Student: The target is the Ubiquitin 3 binding protein But2 C-terminal domain-containing protein from Sphaerobolus stellatus, possibly just one domain of it: MHFQLSTILSLSILAVSTMASPQFLPGPGVTLSFADGTTEHFPFDTCIPSAEDGLGSTVTFATFSEAVICTLFNQADCDGTVSVPVPFPPIVPVPNPFVAGFIVNSATCSSV

The starting minibinder is: NKEEEKEIALEIYEKESNIAIIIAIEILEKIQGKSKKLVKKVKKLAIEILTEIYEIYEEILEEIDN

Backbone model:
């Protein structure tokens, strides 16, 4: 008797339970929403390519799992001109959050 | 016309949020390297303002639906 099917079902139930709340984040970090309806998630303290996803879609919103401070860069790979640290609220979808006095091509975000 | 009203509300939310971010950056640039307590207070205030702008946006959407 092998009831390994009940183990798989139990994992599915837990996943559904954790996703019952609307608009929650998949884990600690920054989730970018793009105009084509896709999302990408980036852990804190990593370089976020903020200009577009791999398909050329633009960022519409960002959500942050915690209150954060982000540094914005004018080149890819977190190079070039940087901003002062910019704070963002947790959970709330922030539209086009990476604005500065220059074109933002990457960012790093850390929890506060 | 509810759809048009919601589009206007979203545009307002986007513009107000971006203005708040730009203002926060300008203030933080001017006080950078001064009091660490003041910088922390300005950052906290900016977070509270962005949260309030979102809450107002949600209230507007609710009024449009009612």
């Amino acid at each position: 008797m092998h009831f390994q099917l009940s183990t798989i079902l139990s994992l599915s139930i837990l996943a559904v339970s954790t996703m019952a709340s609307p608009q929650f984040l998949p884990g600690p970090g920054v989730t970018l929403s793009f105009a084509d309806g896709t999302t990408e998630h980036f852990p804190f303290d990593t370089c976020i390519p903020s200009a577009e996803d791999g398909l050329g879609s633009t960022v519409t919103f960002a959500t942050f799992s915690e209150a954060v401070i982000c540094t914005l860069f004018n080149q890819a790979d977190c190079d070039g001109t940087v901003s002062v640290p910019v704070p963002f609220p947790p959970i709330v979808p922030v539209p086009n959050p990476f604005v500065a006095g220059f074109i933002v091509n990457s960012a790093t975000c850390s929890s506060v | 016309n509810k759809e048009e009203e919601k589009e206007i509300a979203l545009e307002i939310y986007e513009k107000e949020s971006n203005i708040a971010i730009i203002i926060a950056i300008e203030i933080l640039e001017k006080i950078q390297g001064k009091s660490k307590k003041l910088v922390k207070k300005v950052k906290k205030l900016a977070i509270e303002i962005l949260t309030e702008i979102y809450e107002i946006y949600e209230e507007i959407l609710e009024e449009i639906d009612n």

Tutor: All structures and outcomes here are computed predictions, with no binding measurements behind them.

Student: What happens with I21R and K37E in the binder?

Tutor: That variant scores below the starting design, our reference, and cannot be placed confidently on the target. In the reference, Ile21 on helix 1 rests against the target's Phe88, Pro97 and Val99, while Lys37 on helix 2 makes no lasting contact. A charged arginine may suit that nonpolar patch poorly, though the two replacements are not separated.

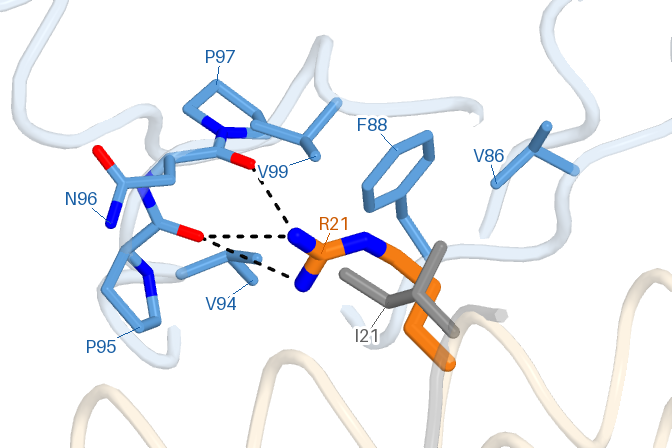
I21R near the target's Phe88, Pro97 and Val99, with the old side chain gray, the new one orange and target residues blue. In every panel, a dashed line is a polar contact in that particular model; the text follows the consensus of the predictions, so the two can differ.

Student: And Q32L with L50M?

Tutor: It is far inferior by the score, with no reliable placement. The binder's loop residue Gln32 only grazes target Val84, whereas Leu50 on helix 2 lies against target Pro89. Methionine is also hydrophobic, so if position 50 is responsible, shape probably matters.

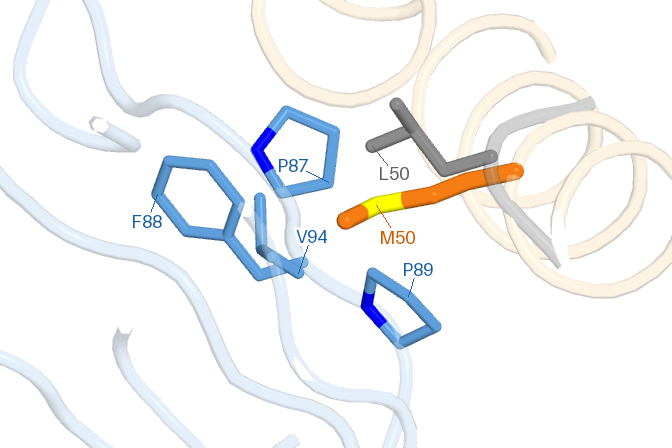
L50M overlaid on the reference pose, near target Pro87, Phe88 and Pro89.

Student: What about I25Y and E29I?

Tutor: The pair scores below the reference, and its position is uncertain. On helix 1, the original Ile25 meets target Val86 and Glu29 meets target Val84. An aromatic ring and an extra hydrophobic side chain might seem natural partners for valines, but together they bring no benefit.

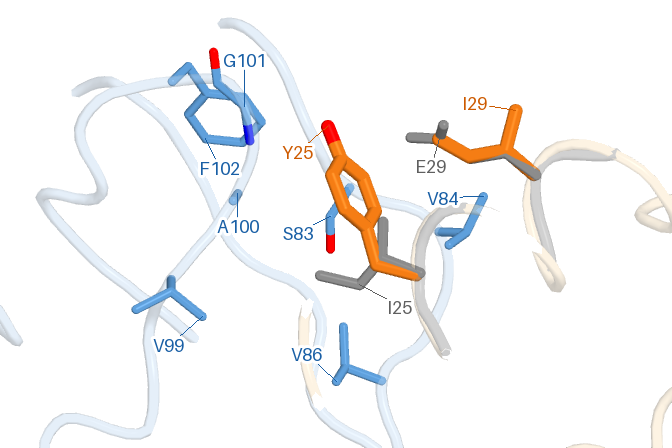
I25Y and E29I overlaid on the reference pose, near target Val84 and Val86.

Student: How do Y13F and E29L fare?

Tutor: They score far below the reference, without a dependable pose. Tyr13 on helix 1 leans on target Pro95 and hydrogen-bonds to the backbone of target Pro93. Phenylalanine lacks the hydroxyl for that bond, a plausible cost, although Glu29 beside target Val84 changes too.

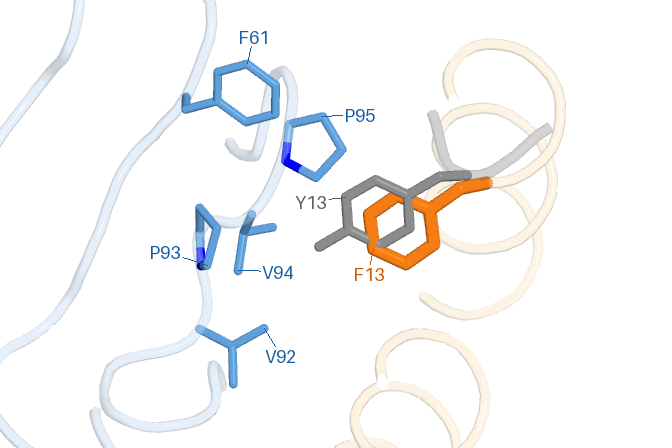
Y13F overlaid on the reference pose, near target Pro93 and Pro95.

Student: Suppose we take Y13S with E14F?

Tutor: By the score this is far inferior, and the binding arrangement is unresolved. Both original helix 1 residues touch target Pro95. Serine keeps a hydroxyl but probably cannot reach the backbone of target Pro93, and a ring at 14 need not substitute for one at 13.

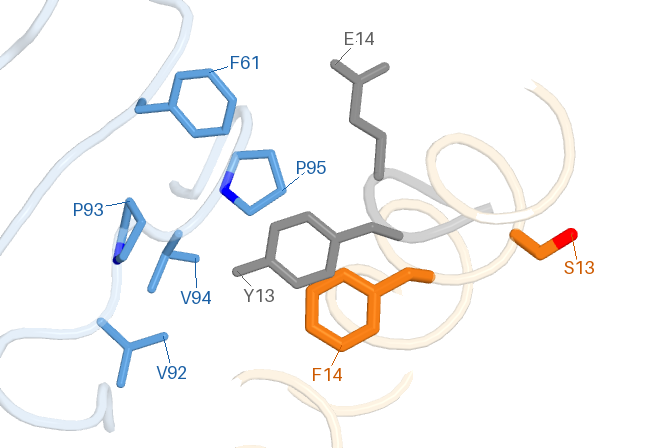
Y13S and E14F overlaid on the reference pose, near target Pro93 and Pro95.

Student: What do E14P and I21V do?

Tutor: The variant falls far below the reference and has no trustworthy placement. Proline lacks a backbone NH and may distort helix 1 where Glu14 meets target Pro95. Valine, a carbon shorter than Ile21, may also reach less well toward target Phe88, Pro97 and Val99.

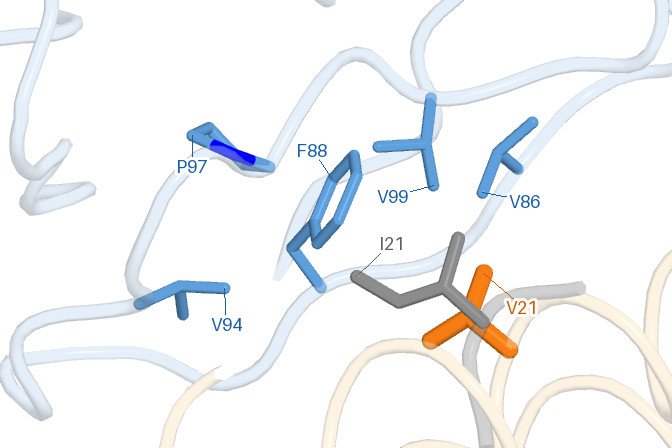
I21V overlaid on the reference pose, near target Phe88, Pro97 and Val99.

Student: And N18D together with I47A?

Tutor: That scores far below the reference, with the pose in doubt. Asn18 on helix 1 merely brushes target Pro95, Asn96 and Val99, but Ile47 on helix 2 sits against target Pro87, Phe88 and Pro89. Alanine would give up much of that hydrophobic contact.

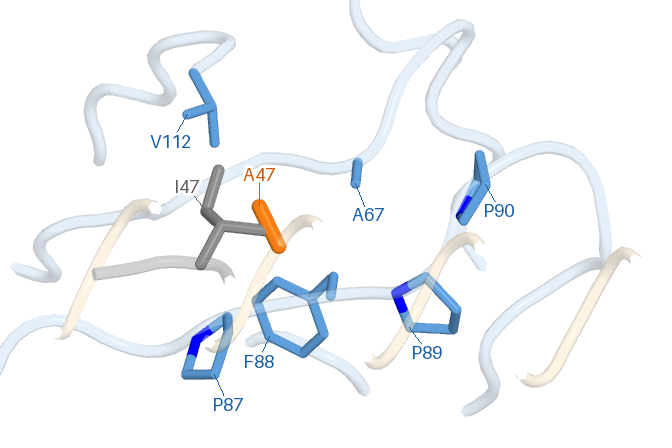
I47A near target Pro87, Phe88 and Pro89.

Student: How about L28H and L50I?

Tutor: They are inferior by the score, and no arrangement is convincing. Leu28 on helix 1 lightly touches target Val84, Pro85 and Pro87, a nonpolar setting that may disfavor histidine. Isoleucine matches Leu50 in size but branches nearer the backbone, possibly altering the fit against target Pro89.

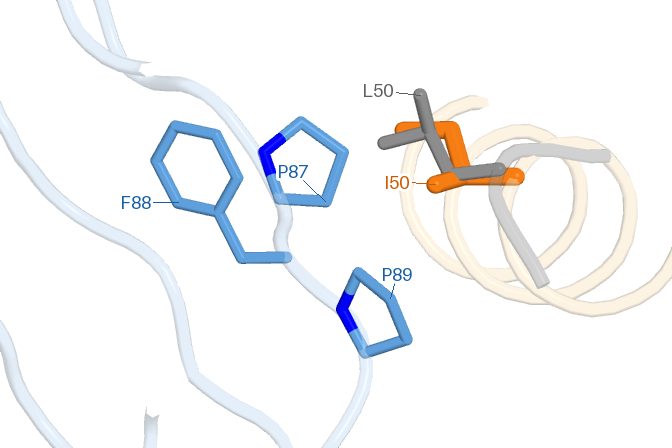
L50I near target Pro87, Phe88 and Pro89.

Student: What comes of Y13W with I25P?

Tutor: It ends up far below the reference, with no credible pose. Tryptophan may not reproduce the bond from Tyr13 to target Pro93, and proline could kink helix 1 where Ile25 meets target Val86. Either could account for the result.

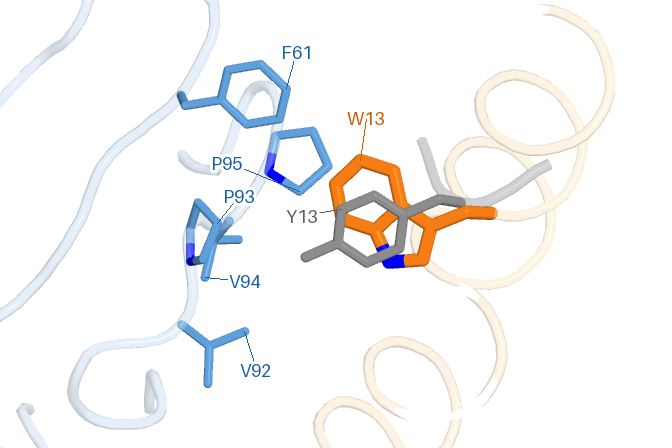
Y13W overlaid on the reference pose, near target Pro93 and Pro95.

Student: And E29D plus I47K?

Tutor: The score makes this far inferior, and its placement is unclear. Aspartate has less reach than Glu29 toward target Val84. Lysine would bring a charge where Ile47 meets target Pro87, Phe88 and Pro89, whose side chains cannot balance it.

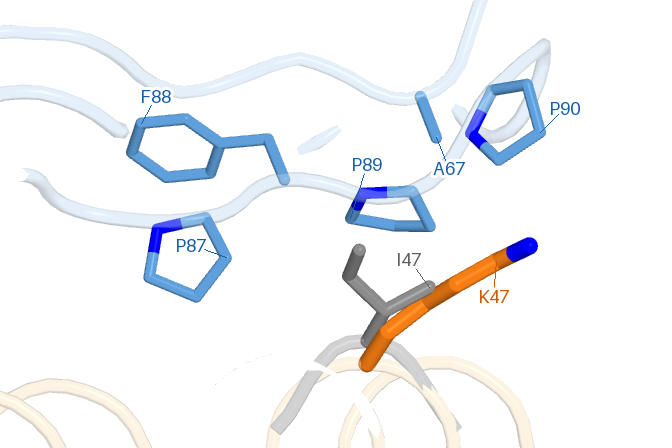
I47K overlaid on the reference pose, near target Pro87, Phe88 and Pro89.

Student: What if I47A is paired with N18Y?

Tutor: This scores far below the reference and also lacks a firm pose. Tyrosine adds bulk where Asn18 skims target Pro95, Asn96 and Val99. Two different partners now give the same outcome with I47A, suggesting that Ile47's hydrophobic contact matters, though I47A never appears alone.

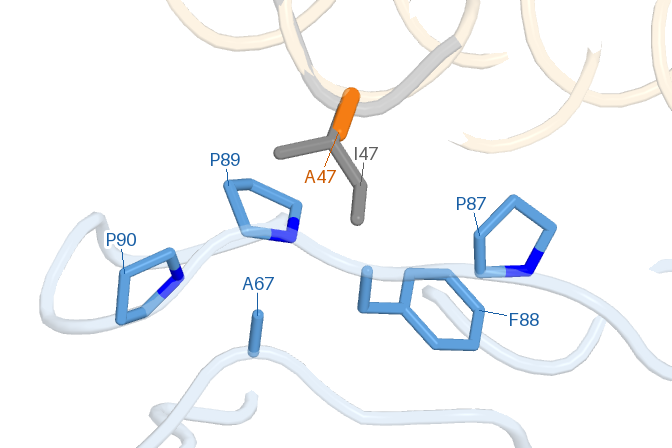
I47A overlaid on the reference pose, near target Pro87, Phe88 and Pro89.

Student: What about E5L and K43N?

Tutor: This variant is far superior by the score and becomes the reference, carrying both replacements forward. Position 5 on helix 1 has no lasting target contact before or after. On helix 2, Lys43 touches target Ile69 and Pro87, while Asn43 keeps only Pro87. The binder's Leu10 and Tyr13 also gain contact with target Phe61. Removing a charge beside nonpolar residues may help, but neither replacement can take the credit alone.

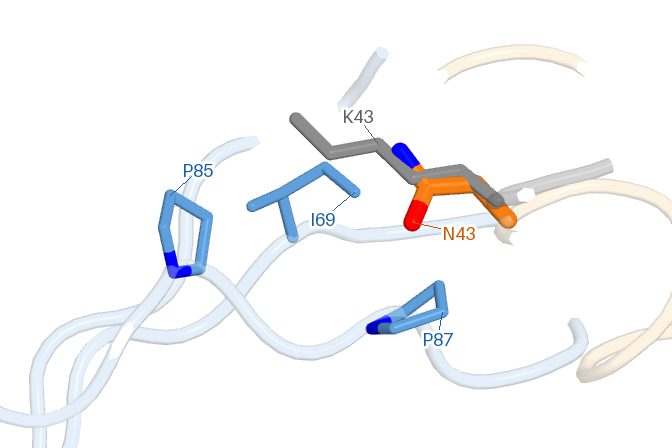
K43N near target Ile69, Pro85 and Pro87.

Student: How do I21P and A46V compare with that reference?

Tutor: They score far below it. Where Ile21 contacts target Phe88, Pro97 and Val99, proline only skims Val86 and Phe88, and may bend helix 1. Val46 on helix 2 meets target Pro87 more fully than alanine does, and the binder's Ile25 gains target Val84. However, the binder's Leu10 loses target Phe61 and its Gln32 loses Val84. The disruption seems to outweigh the added packing.

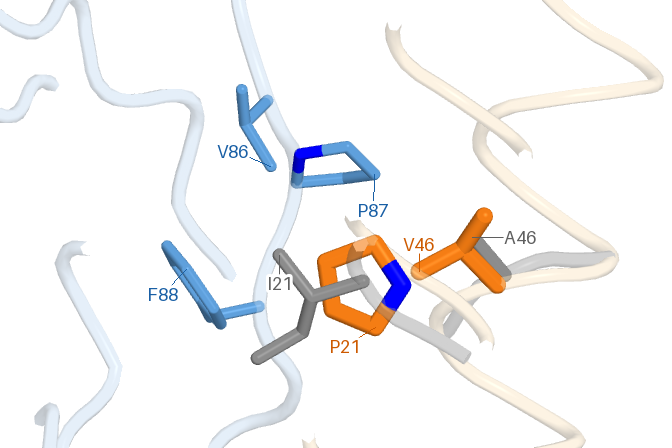
I21P and A46V near target Val86, Pro87 and Phe88, with the old binder overlaid on the new pose.

Student: And L50T with Y54L?

Tutor: That is far inferior by the score, leaving the pose uncertain. On helix 2, Leu50 covers target Pro89, and Tyr54 lies against target Val92 and Pro93. A smaller, polar threonine and the loss of an aromatic ring probably leave this proline-rich loop less well covered.

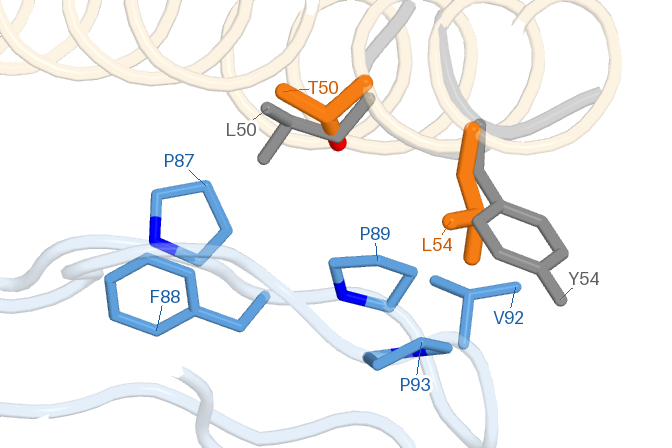
Y54L and L50T overlaid on the reference pose, near target Pro89, Val92 and Pro93.

Student: What happens with E14M and I47L?

Tutor: They come in far below the reference. Yet Met14 still touches target Pro95, and Leu47 retains target Pro87, Phe88 and Pro89. The binder's Tyr13 loses target Phe61, but the contacts offer little explanation for so large a drop.

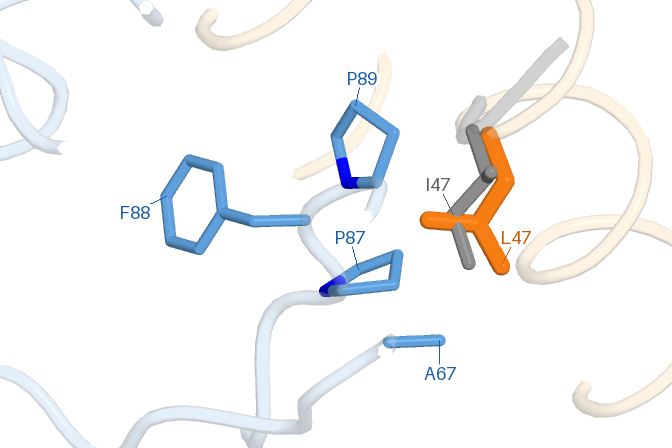
I47L near target Pro87, Phe88 and Pro89.

Student: How about E16A and I25R?

Tutor: The pair scores above the reference and replaces it, so both are kept. Position 16 on helix 1 makes no lasting target contact either way. Arg25 retains isoleucine's contact with target Val86, adds Ala100 and hydrogen-bonds to the backbone of Val99. The binder's Asn43 gains target Ile69, while its Leu10 and Tyr13 lose Phe61 and its Ile21 loses Val99.

Student: Why might arginine suit such a nonpolar site?

Tutor: Its long carbon stem can lie along a valine while its tip reaches a backbone carbonyl. That is a plausible source of the gain, though alanine at 16 may also stabilize the helix.

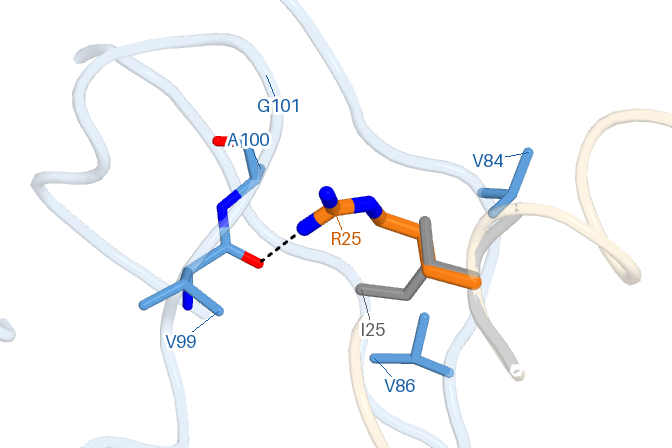
I25R near target Val86, Val99 and Ala100, with the old binder overlaid on the new pose.

Student: And N43G with E59Y?

Tutor: This variant scores far below the new reference, and the binder shifts. Asn43 meets target Ile69 and Pro87, whereas glycine only grazes Pro87 and may loosen helix 2. Position 59, on the same helix, makes no lasting contact with either side chain. So position 43 seems to need more than just the absence of charge.

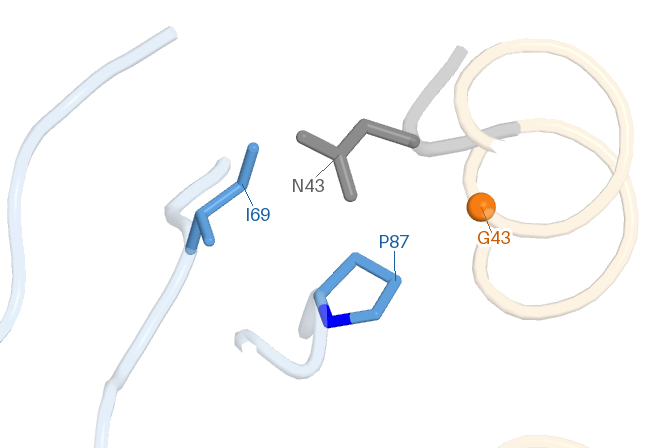
N43G near target Ile69 and Pro87.

Student: What do E14I and Y54R give?

Tutor: A variant far inferior by the score, with no secure placement. In the reference, Glu14 touches target Pro95, and Tyr54 contacts target Leu5, Val92 and Pro93. Arginine swaps that ring for a charge in a hydrophobic patch, a likely cost, though isoleucine at 14 may contribute.

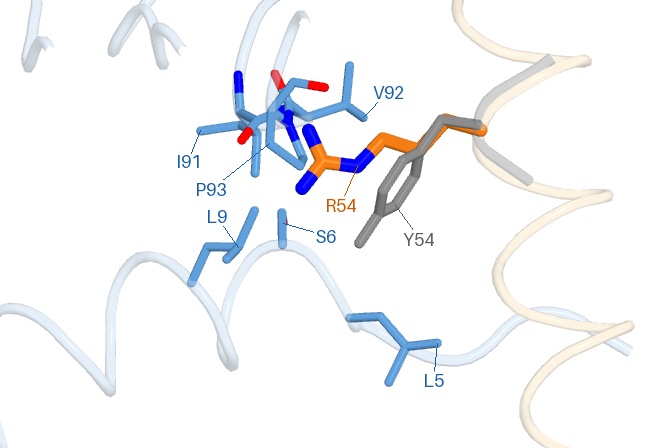
Y54R overlaid on the reference pose, near target Leu5, Val92 and Pro93.

Student: Which design is best overall?

Tutor: The one carrying E5L, E16A, I25R and K43N, which scores far above the start and has a confidently predicted interface: NKEELKEIALEIYEKASNIAIIIAREILEKIQGKSKKLVKKVNKLAIEILTEIYEIYEEILEEIDN

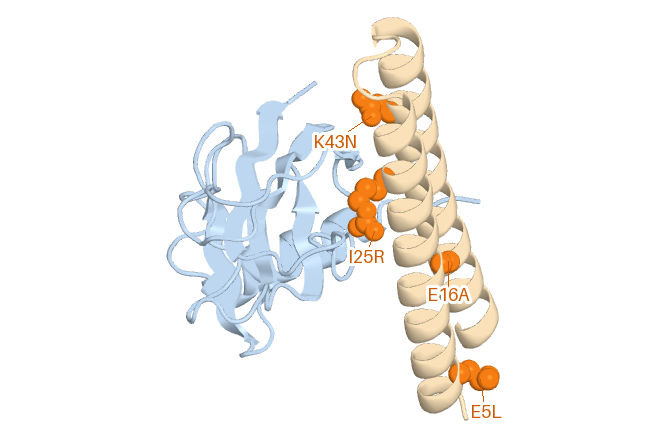
The final complex, with the target pale blue, the binder pale orange and side chains that differ from the start as orange spheres.

Student: So what does this target want from a binder?

Tutor: The predictions favor close nonpolar contact along its proline-rich stretch from Val84 to Ala100, plus hydrogen bonds to its backbone. On binder helix 1, that means Tyr13 bonding to target Pro93, Asn18 bonding to Pro95, and the long Arg25 bonding to Val99. The binder's Tyr13, Glu14 and Ser17 gather around target Pro95, and hydrophobic Ile21 meets Phe88. Its Glu29 and the loop's Gln32 flank target Val84.

On helix 2, they favor a compact, neutral Asn43 by target Ile69 and Pro87, aliphatic Ile47 and Leu50 around Pro89, and aromatic Tyr54 against Leu5, Val92 and Pro93.

Every replacement comes paired, so individual preferences remain inferences. Still, the predictions argue against proline or glycine at helical contact sites, against shrinking or charging binder positions 21, 47 and 54, and against assuming that similar hydrophobic side chains are interchangeable.